Substitutions in a minibinder against an Amycolatopsis DUF4232 protein

The target was a DUF4232 domain-containing protein from Amycolatopsis.

Target sequence: MKGSSIRWQVPAGIALLTAAAVSGPGTAEATTPERVARCSTDSLSVSLGPGEGAAGHFYVPVLFTNDGQAACRIGGHPDVAYFAGADRHQVGDAAARLPEPTPTVVLRTGQTATAWLDQVNVDNYDPVACAPTPVSGLRVYPPGDTVPVLLTEPNARGCARHMDGQYQLTIRAVRR

Starting binder sequence: MSFEEFDEVLKKVIKKMKDKYGYYPSIMTLKEKGDRYLALLKFRNKKDVGYILVKYEDGKLKIYEIDKDEFKFLYRFLQ

Co-folded model of the target and the binder:
Amino acid sequence: MKGSSIRWQVPAGIALLTAAAVSGPGTAEATTPERVARCSTDSLSVSLGPGEGAAGHFYVPVLFTNDGQAACRIGGHPDVAYFAGADRHQVGDAAARLPEPTPTVVLRTGQTATAWLDQVNVDNYDPVACAPTPVSGLRVYPPGDTVPVLLTEPNARGCARHMDGQYQLTIRAVRR
Amino acid sequence: MSFEEFDEVLKKVIKKMKDKYGYYPSIMTLKEKGDRYLALLKFRNKKDVGYILVKYEDGKLKIYEIDKDEFKFLYRFLQ
Repeated sequence: MKGSSIRWQVPAGIALLTAAAVSGPGTAEATTPERVARCSTDSLSVSLGPGEGAAGHFYVPVLFTNDGQAACRIGGHPDVAYFAGADRHQVGDAAARLPEPTPTVVLRTGQTATAWLDQVNVDNYDPVACAPTPVSGLRVYPPGDTVPVLLTEPNARGCARHMDGQYQLTIRAVRR
Repeated sequence: MSFEEFDEVLKKVIKKMKDKYGYYPSIMTLKEKGDRYLALLKFRNKKDVGYILVKYEDGKLKIYEIDKDEFKFLYRFLQ
């Protein structure tokens, strides 16, 4: 049996702690928002976390996890709408963006940003005005991306009609 | 199989993955051509990322675990 022999040695680099004058903190700058690439759809895992119902609304966190090899930045509102059909067509109005600060956050590998989604129960609306319609789930564009991810929701319905002054969906900006 | 039936299959696959492995899958690609359907799923637990290809063709449903390189190729090809 030939195993590799590994001797633990204390590196002489402990004495090189005086090399604290090495300007090594430059590597930390890779984690600042302006120095990292934007998180793209293919480097994100997008999912729904546990939701909460209240007063005819269902509040659900949309989770964006960096599963790429490098840190990336994300900021702003996702674009969210109900979708149906094989063509993934939008059902009704897309989510309104909640007006709020939209900071950019850096996600290291495995870190998650959250955008809270407010889904109004379509039974809160006049059925003629809403035209409640079964949907497959949510079509989600990460902030600033043009490639969506689809999230299934069992037994979901959306309003197929536009309704002035009412928002079937409202989306918050991403945050850590 | 209609798209509505395939969509119900995807919902069941996603629920089963969540229940069995604790993963939260998303649909990265969904394609239809005639009565053929294809979906690429990505899922993550706390430590790992996984990839599933779901196909319906020739009257048969097939589910494959694929690796990251296979996923990247199919994802790019199907865009």

All structures and effects described here were computational predictions, and none was confirmed by experiment.

(1) M17→T was made in the starting design, which served as the template (the best design so far). M17, in binder helix 1, had no stable target contact. Computed binding went up, and the mutant became the template. T17 made no stable contact either, but the binder shifted on the target. Direct contacts did not explain the gain.

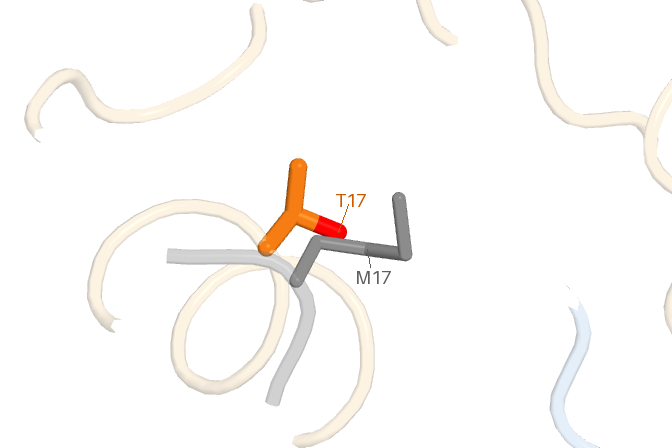
M17→T, with the old side chain gray and the new one orange; target residues, blue in close-ups, are too distant to appear here. Only one of the repeated predictions is pictured each time, with dashes for its possible hydrogen bonds; the text counts only contacts that most of the models share.

(2) I27→F + T29→F + V49→S altered strands 1 and 3. I27 lay against target L150 and paired with it backbone to backbone, T29 had no stable contact, and V49 touched target D67. The combination was computed to be strongly unfavorable, and no reliable complex was predicted. Two added aromatic rings may have crowded the strand pairing.

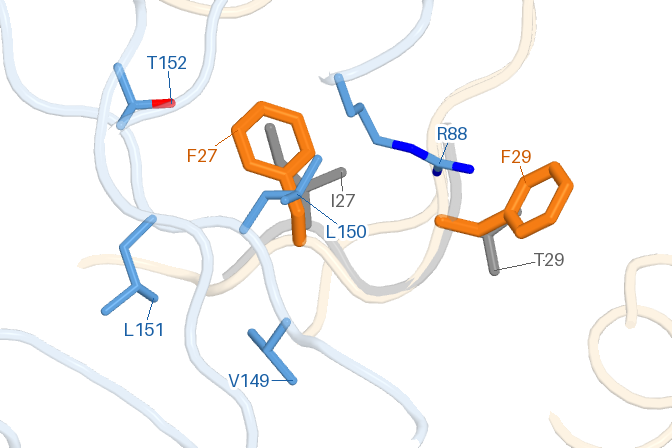
I27→F + T29→F beside target R88 and V149 to T152.

(3) D7→E + K11→F + M28→R changed helix 1 and strand 1. In the template, D7 and K11 lacked stable contacts, while M28 rested on target T41 and V149. Computed binding went up sharply, and all three substitutions were carried forward. E7 hydrogen-bonded to target S136, and F11 packed against target T152 and P154. R28 kept the V149 contact and hydrogen-bonded to the target backbone at T41 and L44. The binder also moved, bringing I14, Y24 and S26 to target T152, S47 and V149, respectively, while Y75 left target D42. Glutamate's longer reach, phenylalanine's broad nonpolar face and arginine's hydrogen-bond donors may each have helped, but their effects were not separated.

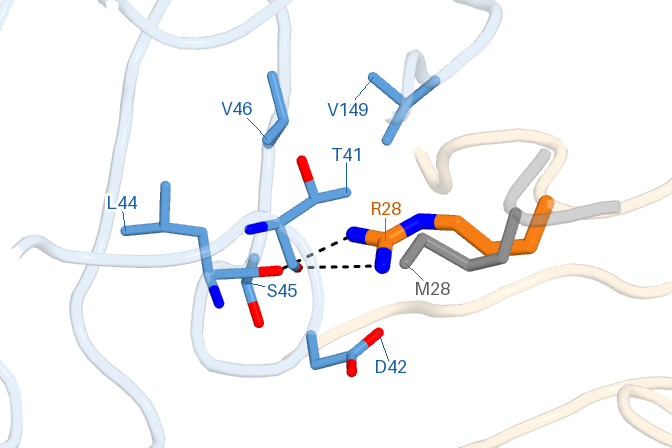
M28→R with target T41, D42, L44 and V149.

(4) F3→Y + L30→V + K42→Y spanned helix 1 and strands 1 and 2. F3 lay against target G85 and A86. L30 touched target R88 and L150, its backbone hydrogen-bonding to R88. K42 formed a salt bridge with target D67 and hydrogen-bonded to the target backbone at D42 and L44. Computed binding went down steeply, and the binder could not be placed reliably. Loss of the lysine's charge was one plausible cause.

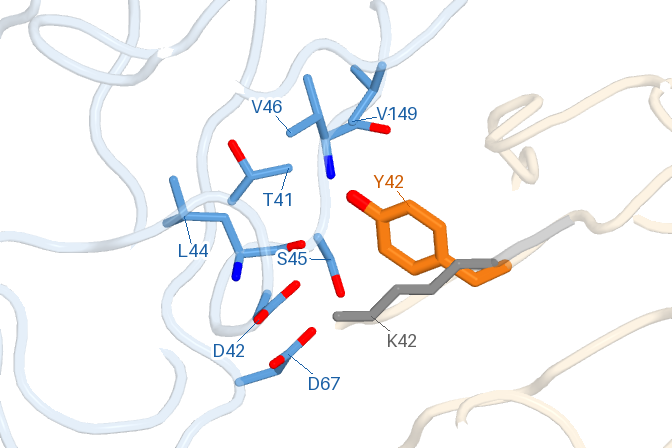
K42→Y near target D42, L44 and D67.

(5) E7→Q + P25→V + L30→M replaced the glutamate bonded to target S136, a loop proline that grazed target V46 and L151, and the leucine on target R88 and L150. This set was computed to be highly unfavorable. Q7 kept its hydrogen bond and M30 still touched R88, but not L150, while V25 made no stable contact. The binder shifted, losing hydrogen bonds to target S47 and L44 and the packing of its S26. Removing the rigid proline may have loosened the approach to strand 1.

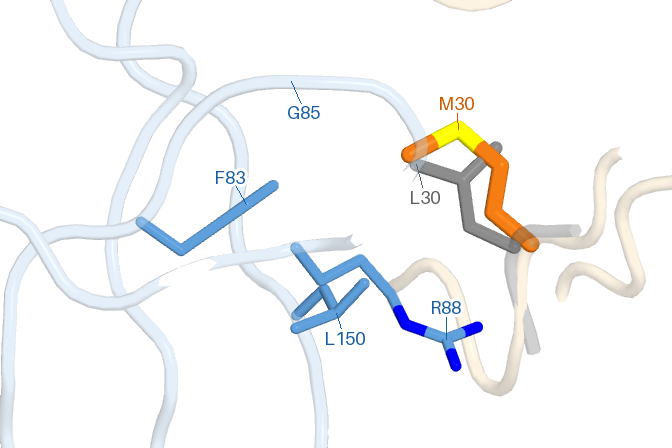
L30→M among target F83, G85, R88 and L150.

(6) F3→T + I27→V + L30→V shortened the side chains covering target G85, A86, R88 and L150. Computed binding went far down, with no dependable bound arrangement. The smaller residues probably left this surface poorly covered.

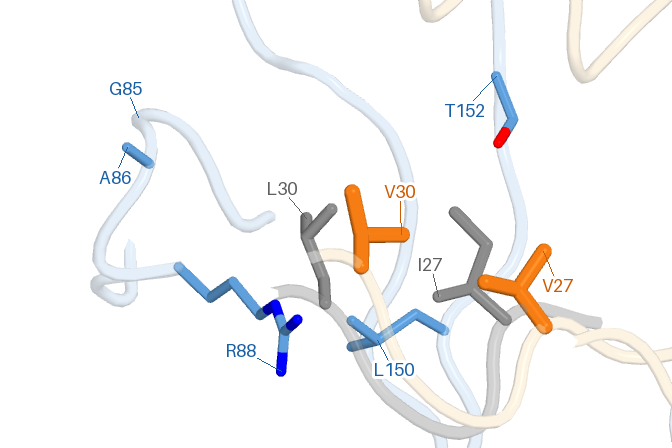
I27→V + L30→V facing target A86, R88 and L150.

(7) F3→G + I27→V + V49→T affected the contacts with target G85 and A86, with L150, and with D67, respectively. The mutant was computed to be very unfavorable, and its position on the target was uncertain. Glycine removed the aromatic ring and may also have destabilized helix 1, although the other substitutions could have contributed.

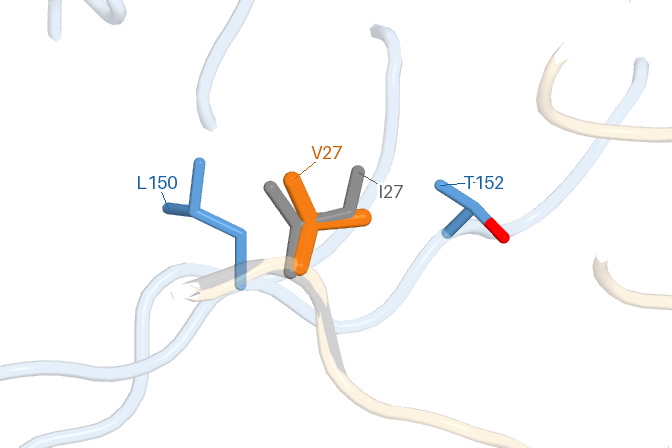
I27→V next to target L150 and T152.

(8) E7→N + I14→T + S26→W changed two helix 1 residues, which contacted target S136 and T152, and a strand 1 serine on target V149. Computed binding went down markedly. No trustworthy complex emerged, possibly because tryptophan was too large to sit beside the paired strands.

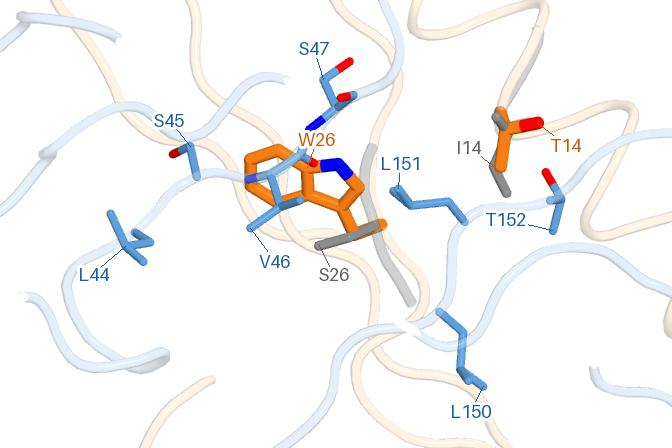
I14→T + S26→W near target V46, S47, L151 and T152.

(9) F11→L + Y24→W + L30→E involved helix 1, a loop and strand 1. F11 touched target T152 and P154, the Y24 backbone hydrogen-bonded to target S47, and L30 lay on target R88 and L150. The substitutions were computed to be strongly unfavorable, leaving the binding mode unresolved. Reduced packing at position 11 and a charge beside nonpolar L150 were both possible causes.

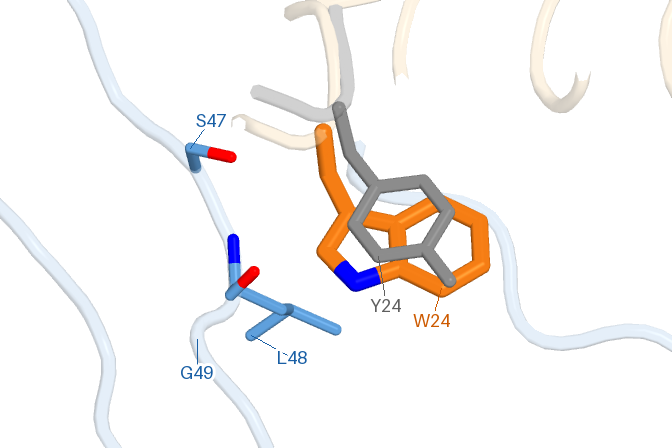
Y24→W alongside target S47, L48 and G49.

(10) I14→T + K31→V + Q79→N altered helix 1, strand 1 and the C terminus. I14 packed against target T152, K31 sat near the similarly charged target R88, and Q79 had no stable contact. Computed binding went up, and this mutant became the template. T14 hydrogen-bonded to T152, whereas V31 and N79 made no lasting contact. The gain may have come from the new bond, relief of charge repulsion, or both. I14→T had also appeared in mutant 8, suggesting that its companions caused that loss.

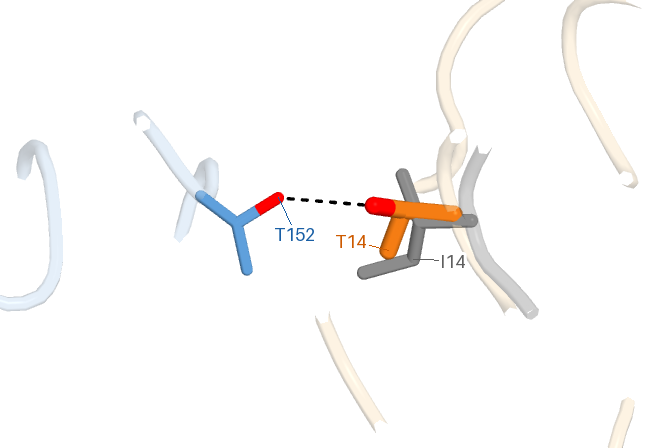
I14→T opposite target T152.

(11) F3→I + E7→N + L30→E replaced the ring on target G85 and A86, the partner of target S136, and a leucine that now touched target A86, R88 and L150. Computed binding went down by a wide margin. In a shifted complex, I3 reached only A86, N7 hydrogen-bonded to R88 instead of S136, and E30 formed a salt bridge with R88. Binder Y24 and E32 also lost contacts. The salt bridge apparently could not make up for the lost packing.

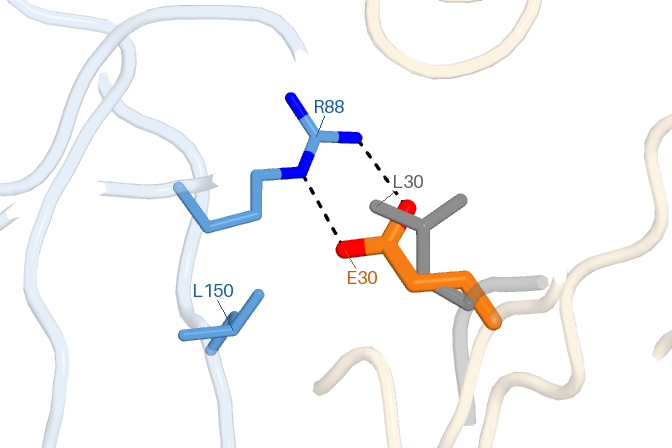
L30→E with target R88 and L150.

(12) S26→N + R44→H + V49→E changed strands 1, 2 and 3. S26 touched target V149, R44 lay across target S45 and T65, and V49 met target D67. The result was computed to be highly unfavorable, and the new contacts could not be assigned. E49 may have been repelled by D67, and histidine may have lacked arginine's reach.

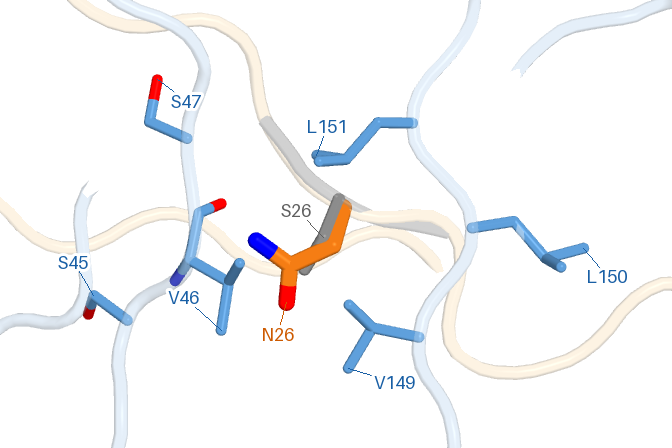
S26→N near target V46, V149 and L151.

(13) F11→K + Y23→F + V49→S replaced the ring on target T152 and P154, a loop tyrosine that brushed target S47, and the valine on target D67. Computed binding went down substantially. F23 and S49 kept their predecessors' contacts, but K11 touched only P154. Binder L30 also lost target A86, and binder R44 lost target S45. A flexible, charged lysine was probably a poor replacement for the flat ring.

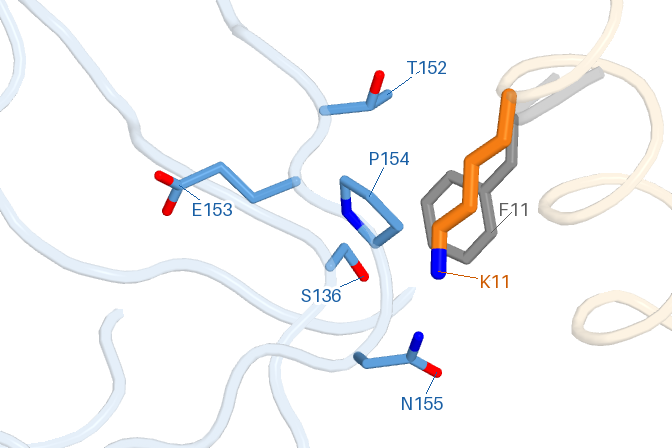
F11→K beside target S136, T152, E153 and P154.

(14) F11→V + Y24→K + L30→S exchanged three packing residues. F11 covered target T152 and P154, Y24 contacted target S47 and L48, and L30 met target A86, R88 and L150. Together they were computed to be very unfavorable. The prediction gave no credible complex, perhaps because nonpolar surface was removed at several sites at once.

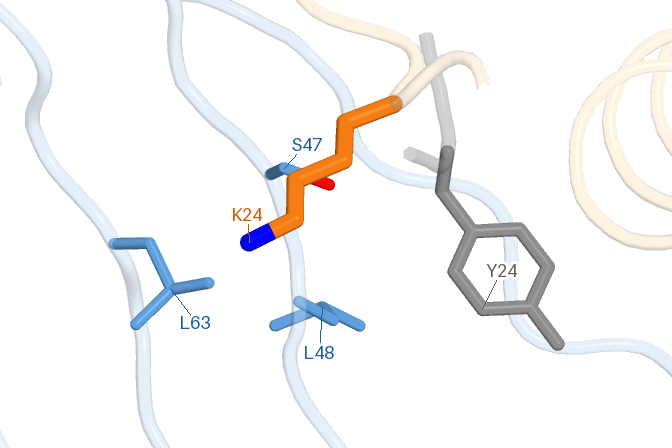
Y24→K with target S47, L48 and L63.

(15) I27→F + R28→L + Y75→I altered strand 1 and helix 2. I27 paired with target L150, R28 hydrogen-bonded to the target backbone at T41 and L44, and Y75 skimmed target V147. Computed binding went down sharply, and the binder had no reliable placement. Leucine could not supply arginine's side-chain hydrogen bonds, and F27 may have disturbed the strand pairing.

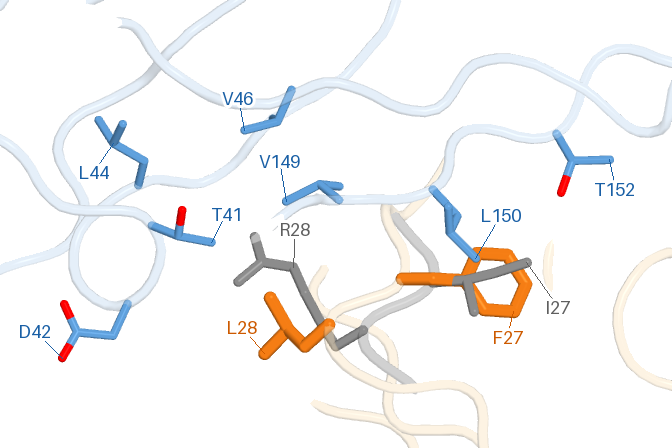
I27→F + R28→L against target T41, L44, V149 and L150.

(16) E7→D + F11→E + S26→V changed the residues on target S136, on T152 and P154, and on V149, respectively. The mutant was computed to be strongly unfavorable and yielded no well-defined complex. Aspartate may have fallen short of S136, and glutamate probably suited the proline surface poorly.

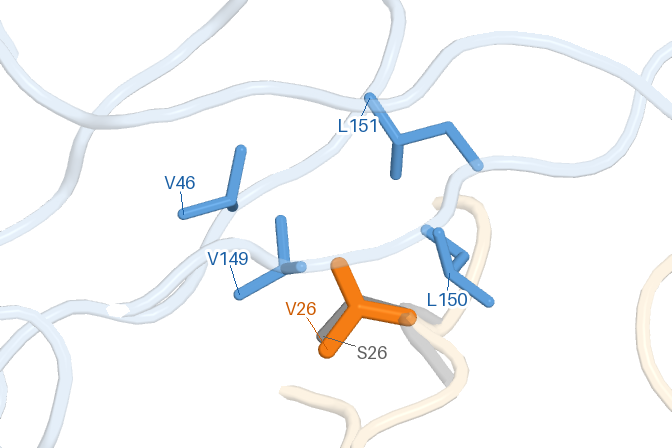
S26→V near target V46, V149, L150 and L151.

(17) F3→L alone replaced the helix 1 ring that rested on target G85 and A86. Computed binding went down steeply, with no reliable bound position. Glycine and alanine offer little side-chain surface, so a flat ring probably covered this loop better than a branched chain could. Loss of F3 might therefore also have accounted for mutants 4, 6, 7 and 11.

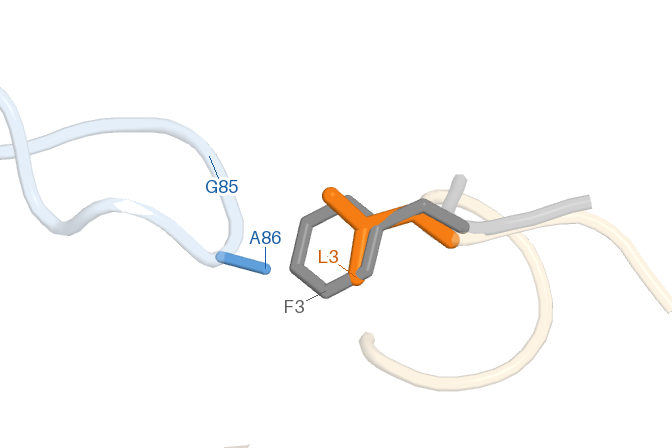
F3→L at target G85 and A86.

The best design was mutant 10, which carried D7→E + K11→F + I14→T + M17→T + M28→R + K31→V + Q79→N. Its computed binding was far above that of the starting design, and its interface was predicted with confidence.

Final binder sequence: MSFEEFEEVLFKVTKKTKDKYGYYPSIRTLVEKGDRYLALLKFRNKKDVGYILVKYEDGKLKIYEIDKDEFKFLYRFLN

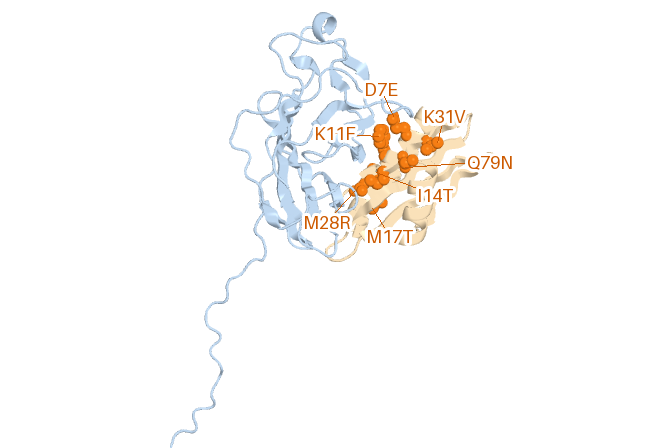
The final complex, with the target pale blue, the binder pale orange and the side chains that differ from the start as orange spheres.

Overall, the predictions favored a binder strand paired with target L150 through I27, flanked by a small S26 and by R28, which donated hydrogen bonds to the target backbone. They favored nonpolar cover from F3 on target G85 and A86, F11 on target T152 and P154, and L30 on target A86, R88 and L150. Polar contacts joined binder E7, T14 and K42 to target S136, T152 and D67, respectively, and binder Y24, R44 and V49 added packing.

The predictions disfavored replacing either phenylalanine, adding bulk at binder positions 26 and 27, and shrinking or charging L30. They also suggested avoiding positive charge near target R88 and negative charge near target D67. Among the contact positions, only F3 was tested alone, so the other preferences were inferred from combined substitutions.